# Reading a Binder Interface, One Substitution at a Time

The surface this binder covers is a shallow, mixed patch. Two target helices supply small hydrophobic residues with acidic and polar ones scattered among them, and a short loop offers more greasy contact beside another acidic side chain. A further helix adds a glutamine and a glutamate at the edge. A good partner has to bury the greasy parts and answer the charges. The target is a DUF413 domain-containing protein from unclassified Psychrosphaera, and the sequence shown may be only one domain of it. The binder is a small helical protein of 84 residues.

Target sequence: MINDIRKQRTRFYDDLNFPEGFRRCGLFTVLEAEFLTQNGQLLKALAECAIEPILDEEREFVDAIVNGATSTQLSVKVWRKYQLAIEHRRAKRFFMSAHCGNGQIAINT

Starting design: SDPELERVVERVMRSRRLRALIREWRRKGLSEREVLWKAMFEGMKAVRRIIESGKVSRRMREIPASERVRAVRRGLLRLLRELQ

Structure prediction before any mutation:
């Protein structure tokens, strides 16, 4: 799995959170959306600490995302935007689901 | 944070294997930054193994990876101080 994710970059999609795709959601420029589609599987694996970074750009990405370090890399900018968006959309779904019965408020978002 | 996630993280932090690895890395002279990085990969692997075992709630399996990473990182920072 690890070596395959770097050699064969499967396109990255998130149909649950972005049924309209990354280009049409209003958060990403065309270049950012294409970057996320092309690289998102690698970025996800790095952000989850599923693979070790081996390039300086990857180390900077992981340091920024996991440790909160400052970075101006496109990967960091795009991944932060993506993460905030999915956290917000997940919180909305959980809140709406928890209220379908009788007003119990979801507190674990 | 999620109480079930915190229990899983605490179980991982008590691992004899993880603690031994941290001590070995420090003995070999790796920086604290490198030790934290290597421990993050081991800790996240251990958490994934517990989740994949099926012995956790379905809601626990749906916790975002970013939340799991933050919880493991907090646990490791405490563990690294404990083992100094």
């Amino acid at each position: 799995m690890i070596n395959d994710i770097r050699k064969q970059r499967t396109r990255f999609y998130d149909d649950l959170n972005f049924p309209e795709g990354f280009r049409r959601c209003g958060l990403f420029t065309v270049l950012e959306a294409e970057f996320l589609t092309q690289n998102g599987q690698l970025l996800k694996a790095l952000a989850e600490c599923a693979i070790e970074p081996i390039l300086d750009e990857e180390r900077e990405f992981v340091d920024a995302i996991v440790n909160g370090a400052t970075s101006t890399q496109l990967s960091v900018k795009v991944w932060r935007k993506y993460q905030l968006a999915i956290e917000h959309r997940r919180a909305k779904r959980f809140f709406m689901s928890a209220h379908c019965g009788n007003g119990q408020i979801a507190i674990n978002t | 944070s999620d109480p079930e996630l915190e229990r899983v993280v605490e179980r991982v932090m008590r691992s004899r294997r993880l603690r031994a690895l941290i001590r070995e890395w420090r003995r070999k002279g790796l920086s604290e930054r490198e030790v934290l990085w290597k421990a993050m990969f081991e800790g996240m692997k251990a958490v994934r193994r517990i989740i994949e075992s099926g012995k956790v709630s379905r809601r626990m399996r749906e916790i975002p990876a970013s939340e799991r990473v933050r919880a493991v990182r907090r646990g490791l920072l405490r563990l690294l101080r404990e083992l100094q």

Both the structures and the outcomes here are computed, not measured, so whether any of these designs binds is unknown.

On the target, the patch includes A47 and E48, the loop from C49 to P53, the helix carrying R59, V62, D63, V66 and N67, and then Q83 and E87. The binder meets it mainly with two helices. From helix 3, W37 lies on V62 and V66, while M40, F41, M44 and R48 cover the loop. From helix 5, A65 and V69 rest on E48, with V69 also reaching V66. Nearby, S66 hydrogen-bonds to Q83 and E87, R70 forms a salt bridge with E87, and R73 contacts V66 and N67.

Each candidate below changes the working design, which is the best design up to that point.

## Candidate 1: V69L

The first substitution lengthens a hydrophobic side chain on helix 5, and the candidate comes out far behind in the prediction. In the working design, V69 packs against the target's E48 and V66. The model finds no reliable placement for L69. Leucine is just as greasy but larger, so a likely reason is that this spot has little spare room. The starting design stays in place.

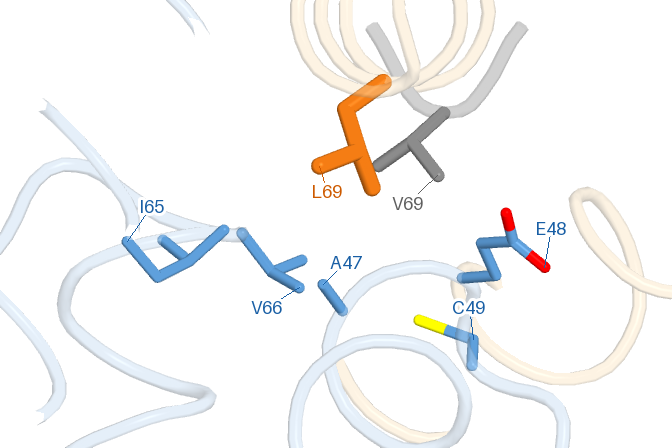
Close-up of V69L, with the old side chain in gray, the new one in orange and target residues A47, E48, C49, I65 and V66 in blue. In every panel, a dashed line is a polar contact in that particular model; the text counts only contacts that most of the models share.

## Candidate 2: S66E

Here a small polar residue on helix 5 becomes an acidic one. The candidate comes out ahead in the prediction and becomes the working design. S66 hydrogen-bonds to the target's Q83 and E87; E66 instead packs against Q83 and forms a salt bridge with R90. That new charge pairing plausibly helps. Elsewhere, M40 gains contact with V66 and R73 gains a hydrogen bond to the backbone of V66, while V69 loses its contact with V66.

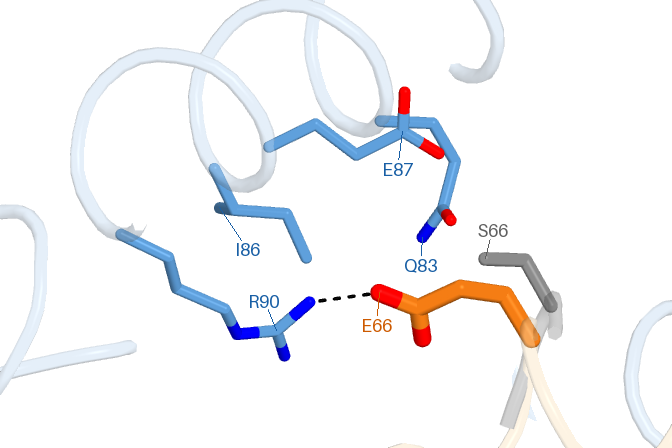
Close-up of S66E beside target residues Q83, I86, E87 and R90.

## Candidate 3: F41M and R48F

Two helix 3 residues change together, and the pair falls far behind in the prediction. In the working design, F41 covers A50, I51 and E52 of the target loop. R48 packs on A50, and its side chain hydrogen-bonds to the backbone of E48 and C49. Neither M41 nor F48 is placed with confidence. Phenylalanine cannot replace arginine's hydrogen bonds, which may be part of the cause, but the two effects cannot be separated. The working design is unchanged.

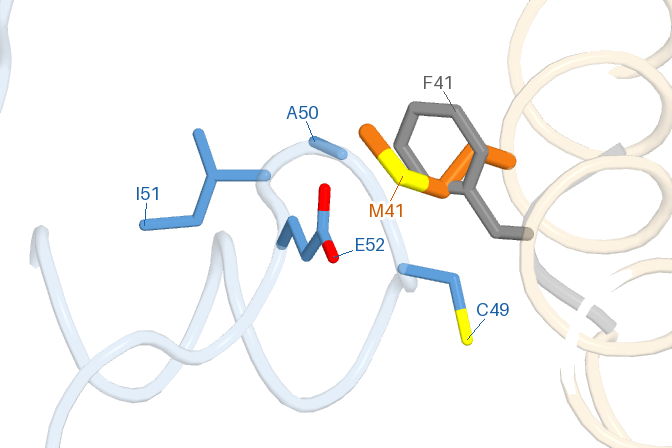
Close-up of F41M beside target residues C49, A50, I51 and E52.

## Candidate 4: M40W

This substitution puts a large aromatic ring in the middle of helix 3, and the prediction places the candidate far behind. M40 packs against the target's C49 and V66, whereas W40 has no dependable position. Tryptophan is much bulkier than methionine, so crowding is a reasonable inference. M40 is kept.

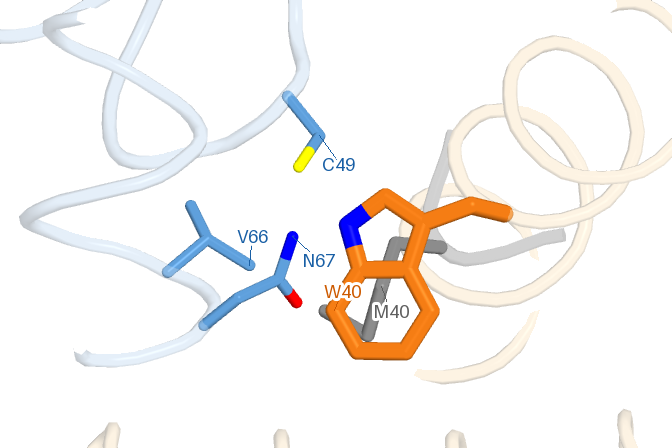
Close-up of M40W beside target residues C49, V66 and N67.

## Candidate 5: R73Q

On helix 5, a charged side chain gives way to a shorter, neutral one, and the candidate comes out far behind in the prediction. The listed contacts do not explain this. Q73 keeps the hydrogen bond to the backbone of the target's V66 and adds one to N67, while V69 regains contact with V66. A fuller set of contacts can evidently still accompany a much poorer result. R73 remains.

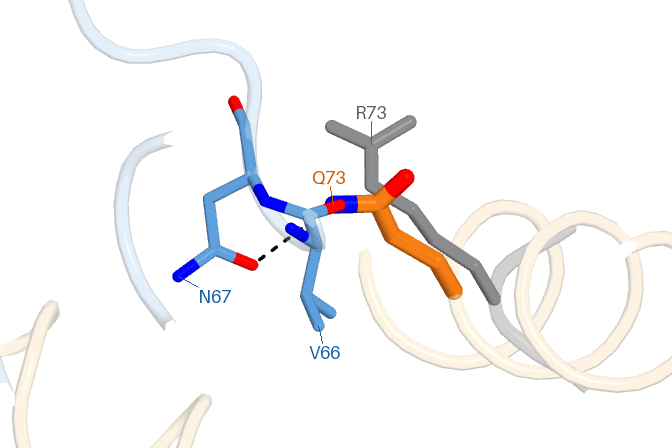
Close-up of R73Q beside target residues V66 and N67.

## Candidate 6: R73T

The same position now receives a small polar residue. Again the candidate is far behind in the prediction. R73 reaches the backbone of the target's V66 with a hydrogen bond, but T73 has no trustworthy placement. Threonine is much shorter than arginine, so it may simply fall short. R73 stays.

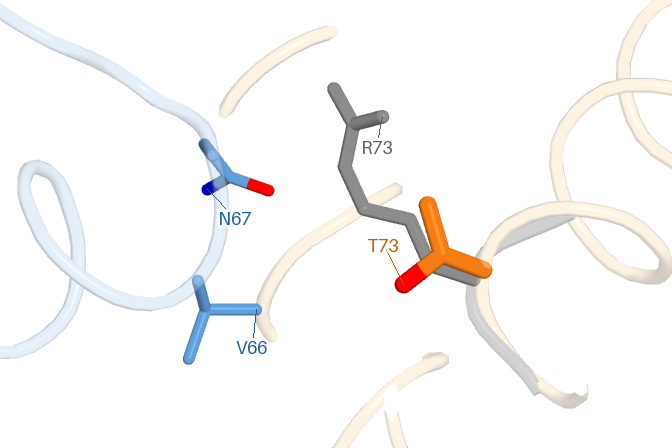
Close-up of R73T, with the variant laid onto the earlier design's pose, beside target residues V66 and N67.

## Candidate 7: R68Q and R70Q

Two arginines on helix 5 become glutamines, and together they come out ahead in the prediction, giving a new working design. Position 68 has no steady target contact before or after. At position 70, the salt bridge with the target's E87 is replaced by a side-chain hydrogen bond to the backbone of V66.

The other changes are mixed. V69 regains V66, but W37 loses P53, M40 loses V66 and E66 loses its packing on Q83. The contacts therefore do not clearly account for the gain, nor do they show how it divides between the two substitutions.

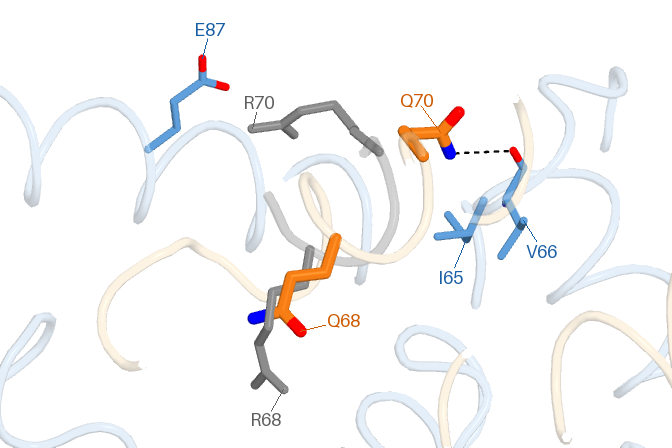
Close-up of R70Q and R68Q beside target residues I65, V66 and E87.

## Candidate 8: M44K and Q70V

One substitution adds a charge on helix 3, and the other removes a polar group on helix 5. The pair is far behind in the prediction. M44 had packed on the target's C49, and Q70 had hydrogen-bonded to the backbone of V66; neither replacement has a confident position. Lysine is a poor substitute for a greasy contact, and valine's side chain cannot hydrogen-bond, so either could contribute. The working design keeps M44 and Q70.

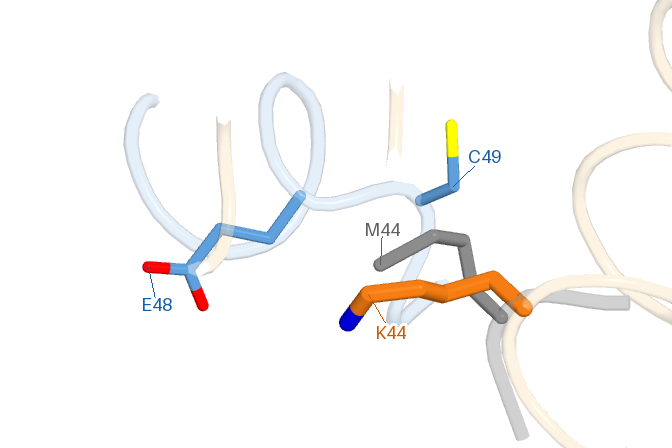
Close-up of M44K beside target residues E48 and C49.

## Candidate 9: Q68L and Q70R

This pair returns arginine to position 70 and places leucine at 68. It comes out behind in the prediction. R70 recovers the salt bridge with the target's E87 in place of Q70's hydrogen bond to the backbone of V66. R73 gains a hydrogen bond to the backbone of N67, but W37 loses V62. L68 makes no steady contact with the target; an exposed greasy residue could be a cost, though the pairing leaves the cause open. Both glutamines are retained.

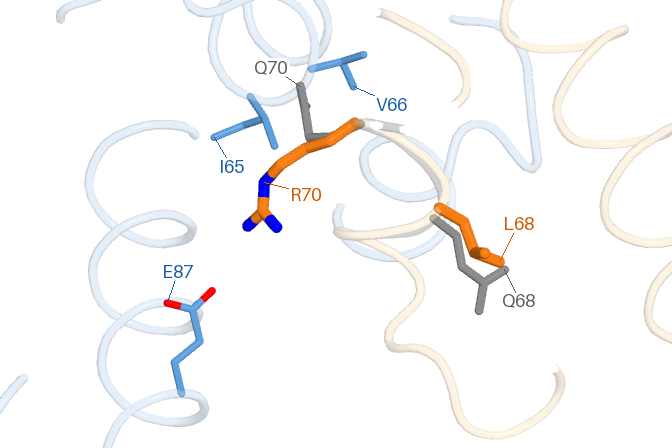
Close-up of Q70R and Q68L beside target residues I65, V66 and E87.

## Candidate 10: P64Y

In the loop before helix 5, proline becomes tyrosine, and the candidate lands behind in the prediction. P64 packs on the target's R90. Y64 does so too, while also packing on I86 and hydrogen-bonding to R93, and W37 gains E52 and P53. Against these additions, E66 loses its salt bridge with R90. That loss may matter, but the contacts alone do not settle the question. P64 stays.

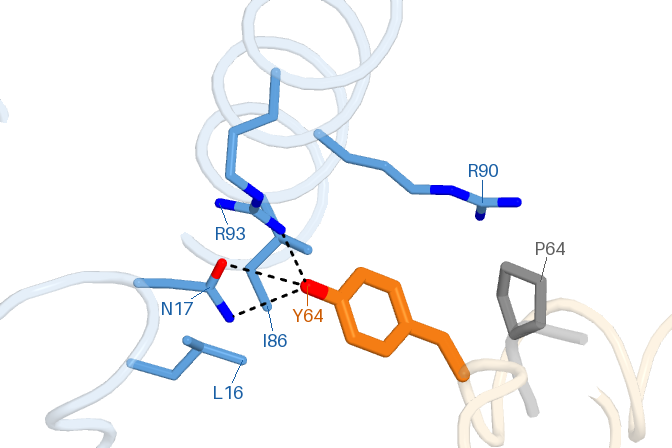
Close-up of P64Y beside target residues L16, N17, I86, R90 and R93.

## Candidate 11: R33Q and A65M

Helix 3 loses a positive charge while helix 5 gains a longer hydrophobic side chain. In the prediction, the pair comes out behind. R33 forms a salt bridge with the target's D63, which Q33 only grazes. M65 still packs on E48, as A65 did, and W37 picks up P53. Loss of the charge pairing is the likelier explanation, although A65M was not tested alone. Neither substitution is adopted.

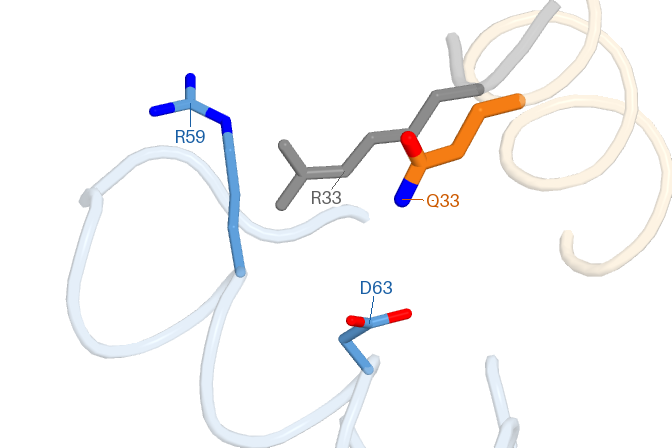
Close-up of R33Q beside target residues R59 and D63.

## Candidate 12: K38Y

On helix 3, a positively charged residue is exchanged for an aromatic one, leaving the candidate far behind in the prediction. K38 makes a salt bridge with the target's E52, while Y38 has no confident placement. Tyrosine carries no positive charge to offer that glutamate, which plausibly accounts for some of the drop. K38 remains.

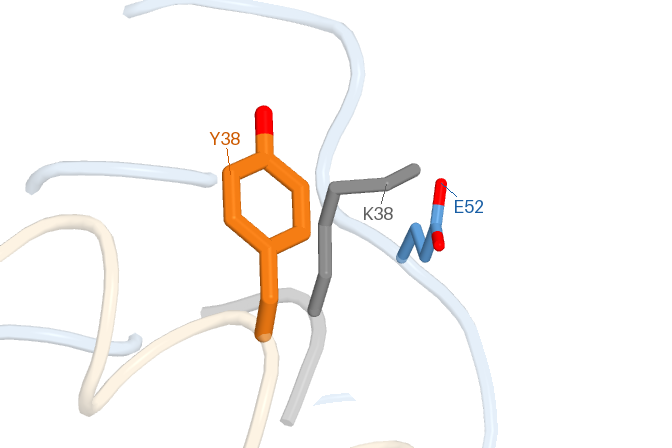
Close-up of K38Y beside target residue E52.

## Candidate 13: R33E and R48E

Both substitutions reverse a charge on helix 3, and the result is far behind in the prediction. R33 pairs with the target's D63. R48 packs on A50, and its side chain hydrogen-bonds to the backbone of the target's E48. Neither new glutamate is placed reliably. Each brings negative charge toward an acidic part of the target, so repulsion is a fair inference, though the individual shares are unknown. Both arginines are kept.

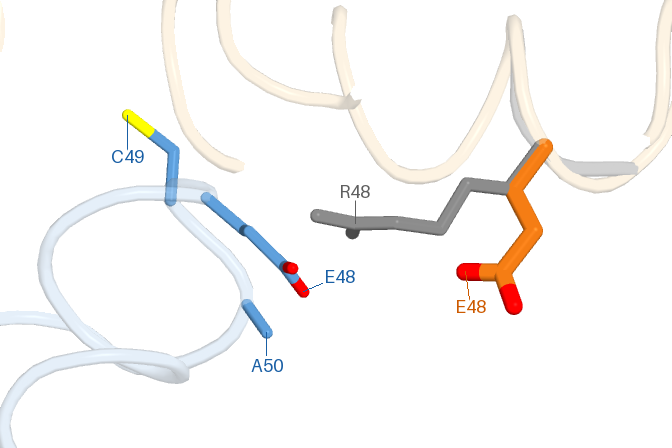
Close-up of R48E, with the variant laid onto the earlier design's pose, beside target residues E48, C49 and A50.

## Candidate 14: M44W

Position 44 now receives tryptophan alone, and the candidate comes out far behind in the prediction. M44 packs on the target's C49; W44 finds no dependable position there. As this ring is far larger than methionine's side chain, limited space is a plausible reason. The working design keeps M44.

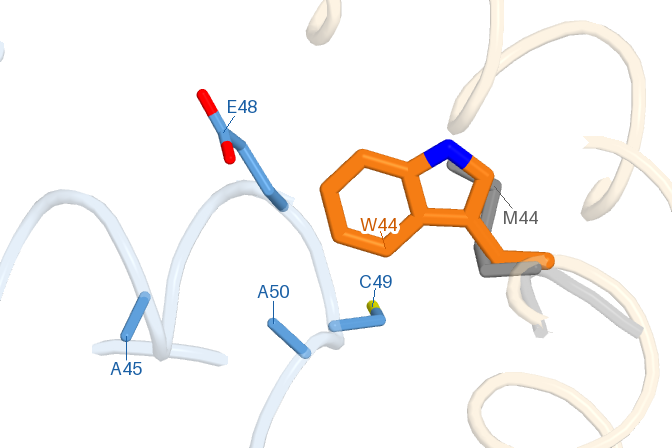
Close-up of M44W, with the variant laid onto the earlier design's pose, beside target residues A45, E48, C49 and A50.

## Candidate 15: V69L

The opening substitution returns, now in a design with different neighbors at 66, 68 and 70. It is once more far behind in the prediction. V69 packs on the target's E48 and V66, and L69 again lacks a reliable placement. The repeat is consistent with a size limit that those neighboring changes have not relieved. V69 stays.

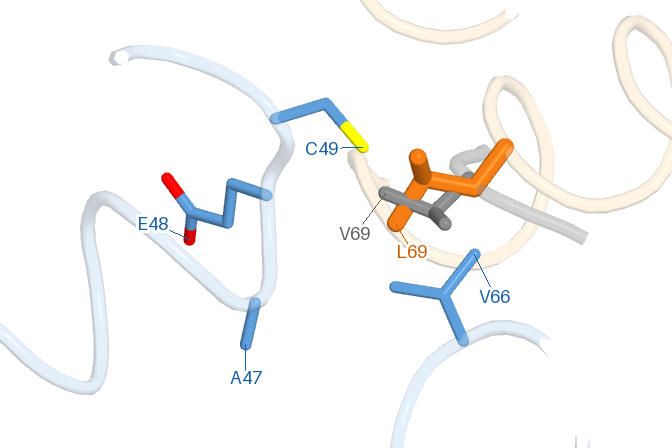
Close-up of V69L in the later working design, beside target residues A47, E48, C49 and V66.

## Candidate 16: F41Y

This substitution adds a hydroxyl group to an aromatic ring on helix 3. The candidate comes out ahead in the prediction and becomes the working design. Y41 packs on the target's A50, I51 and E52, exactly as F41 did, so its own contacts do not explain the gain.

The visible differences lie elsewhere. W37 gives up V62 but now packs on P53 and R59 and hydrogen-bonds to D63, while R48 loses its packing on A50. How the new hydroxyl relates to these shifts is not clear.

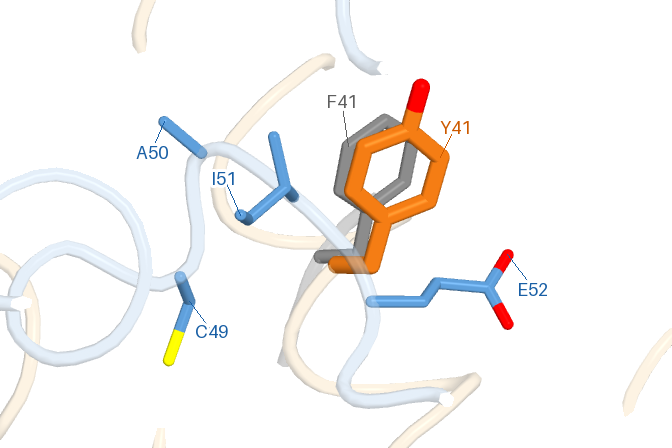
Close-up of F41Y beside target residues C49, A50, I51 and E52.

## Candidate 17: G43A

The smallest residue on helix 3 gains a methyl group, and the candidate comes out behind in the prediction. Neither G43 nor A43 has a steady contact with the target. The recorded change is at W37, which loses its packing on R59 and D63 and its hydrogen bond to D63. Those losses fit the poorer result, but the contacts do not show how a methyl group at 43 would cause them. G43 is retained.

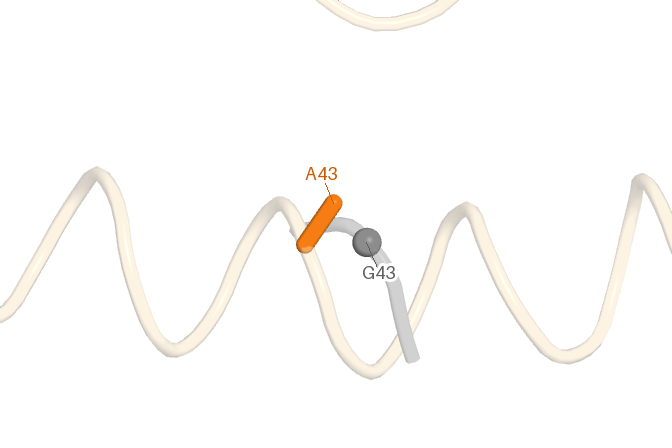
Close-up of G43A, where no target residue is close enough to be drawn.

## Candidate 18: Q70Y

At position 70, a flexible polar side chain is replaced by a bulky aromatic one. The candidate falls far behind in the prediction. Q70 hydrogen-bonds to the backbone of the target's V66, but Y70 makes only marginal contact with I65 and V66. R48 gains packing on the target's E48. The lost hydrogen bond is a likely contributor. Q70 stays.

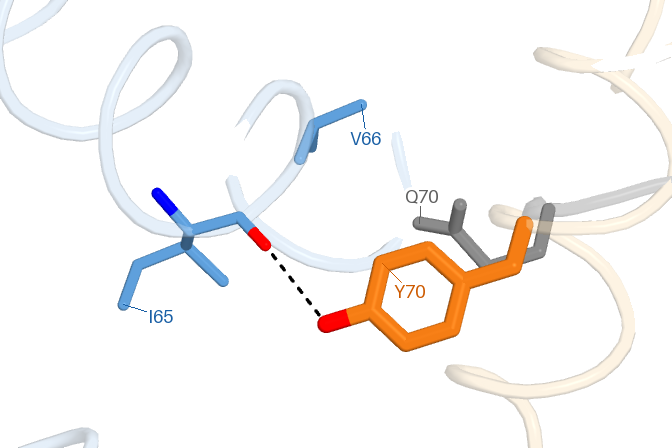
Close-up of Q70Y beside target residues I65 and V66.

## Candidate 19: R33K and K38Q

Two basic positions on helix 3 change together: one keeps its charge in a different side chain, and the other becomes neutral. The pair comes out behind in the prediction. R33's salt bridge with the target's D63 fades to a glancing contact from K33, and K38's salt bridge with E52 becomes a hydrogen bond from Q38. W37 shifts toward V62, V66 and N67, giving up P53, R59 and its hydrogen bond to D63. Weaker charge pairing is a reasonable inference, but the two substitutions cannot be judged separately. R33 and K38 remain.

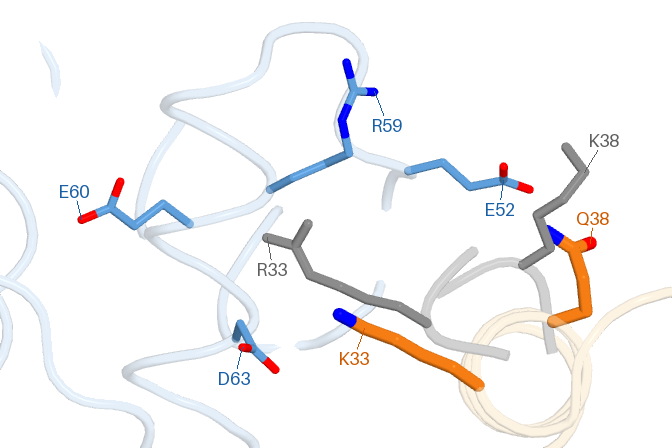
Close-up of K38Q and R33K beside target residues E52, R59, E60 and D63.

## The best design overall

The best design is the F41Y candidate, which also carries S66E, R68Q and R70Q. It comes out far ahead of the starting design in the prediction.

Final design: SDPELERVVERVMRSRRLRALIREWRRKGLSEREVLWKAMYEGMKAVRRIIESGKVSRRMREIPAEEQVQAVRRGLLRLLRELQ

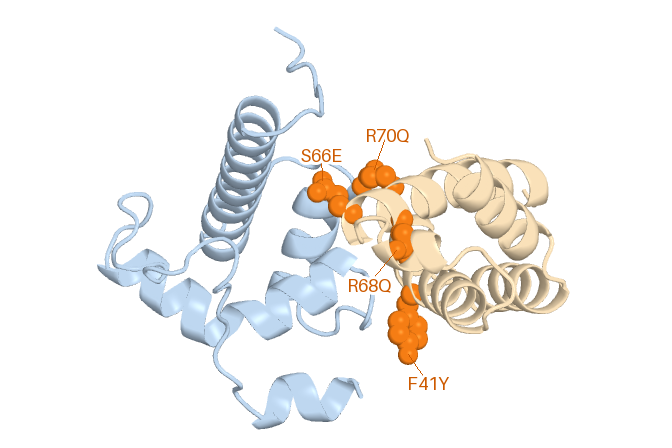
The whole final complex, with the target in pale blue, the binder in pale orange and the side chains that differ from the start shown as orange spheres.

## What this target wants from a binder

The predictions favor a compact hydrophobic center. On helix 3, M40 and M44 sit against C49, and tryptophan falls far behind at either position. Lysine at 44 also does poorly, though only alongside Q70V. On helix 5, V69 fits against E48 and V66, where leucine fails twice. Position 41 suits an aromatic residue over A50, I51 and E52, with tyrosine ahead of phenylalanine; methionine was tried only together with R48F. W37 spans P53, R59 and D63 in the final design, but was never itself varied.

Around that center, the predictions favor positive charge facing the target's acids. K38 pairs with E52, and tyrosine there is far behind. R33 pairs with D63, and every candidate that replaces it loses ground, though always with a second substitution present. R73, beside V66 and N67, is favored over both glutamine and threonine, even where glutamine keeps good contacts. R48 also looks worth keeping, on the weaker evidence of paired changes.

The remaining edge of helix 5 calls for polar side chains. Glutamate at 66 is favored over serine, with a caveat: in the final design it lies near the like-charged E87, and its earlier salt bridge with R90 is no longer among the contacts. Glutamine at 70 reaches the backbone of V66, and tyrosine is a poor replacement. Arginine's salt bridge with E87 does not guarantee a better result, though both comparisons also involve position 68.

What to avoid, then, is extra bulk in the tight center, negative charge facing D63 or E48, and the loss of basic residues that pair with acids. The predictions also favor leaving P64 and G43 alone. Above all, a longer list of contacts is not by itself a better design: R73Q and P64Y both gain contacts and still come out behind.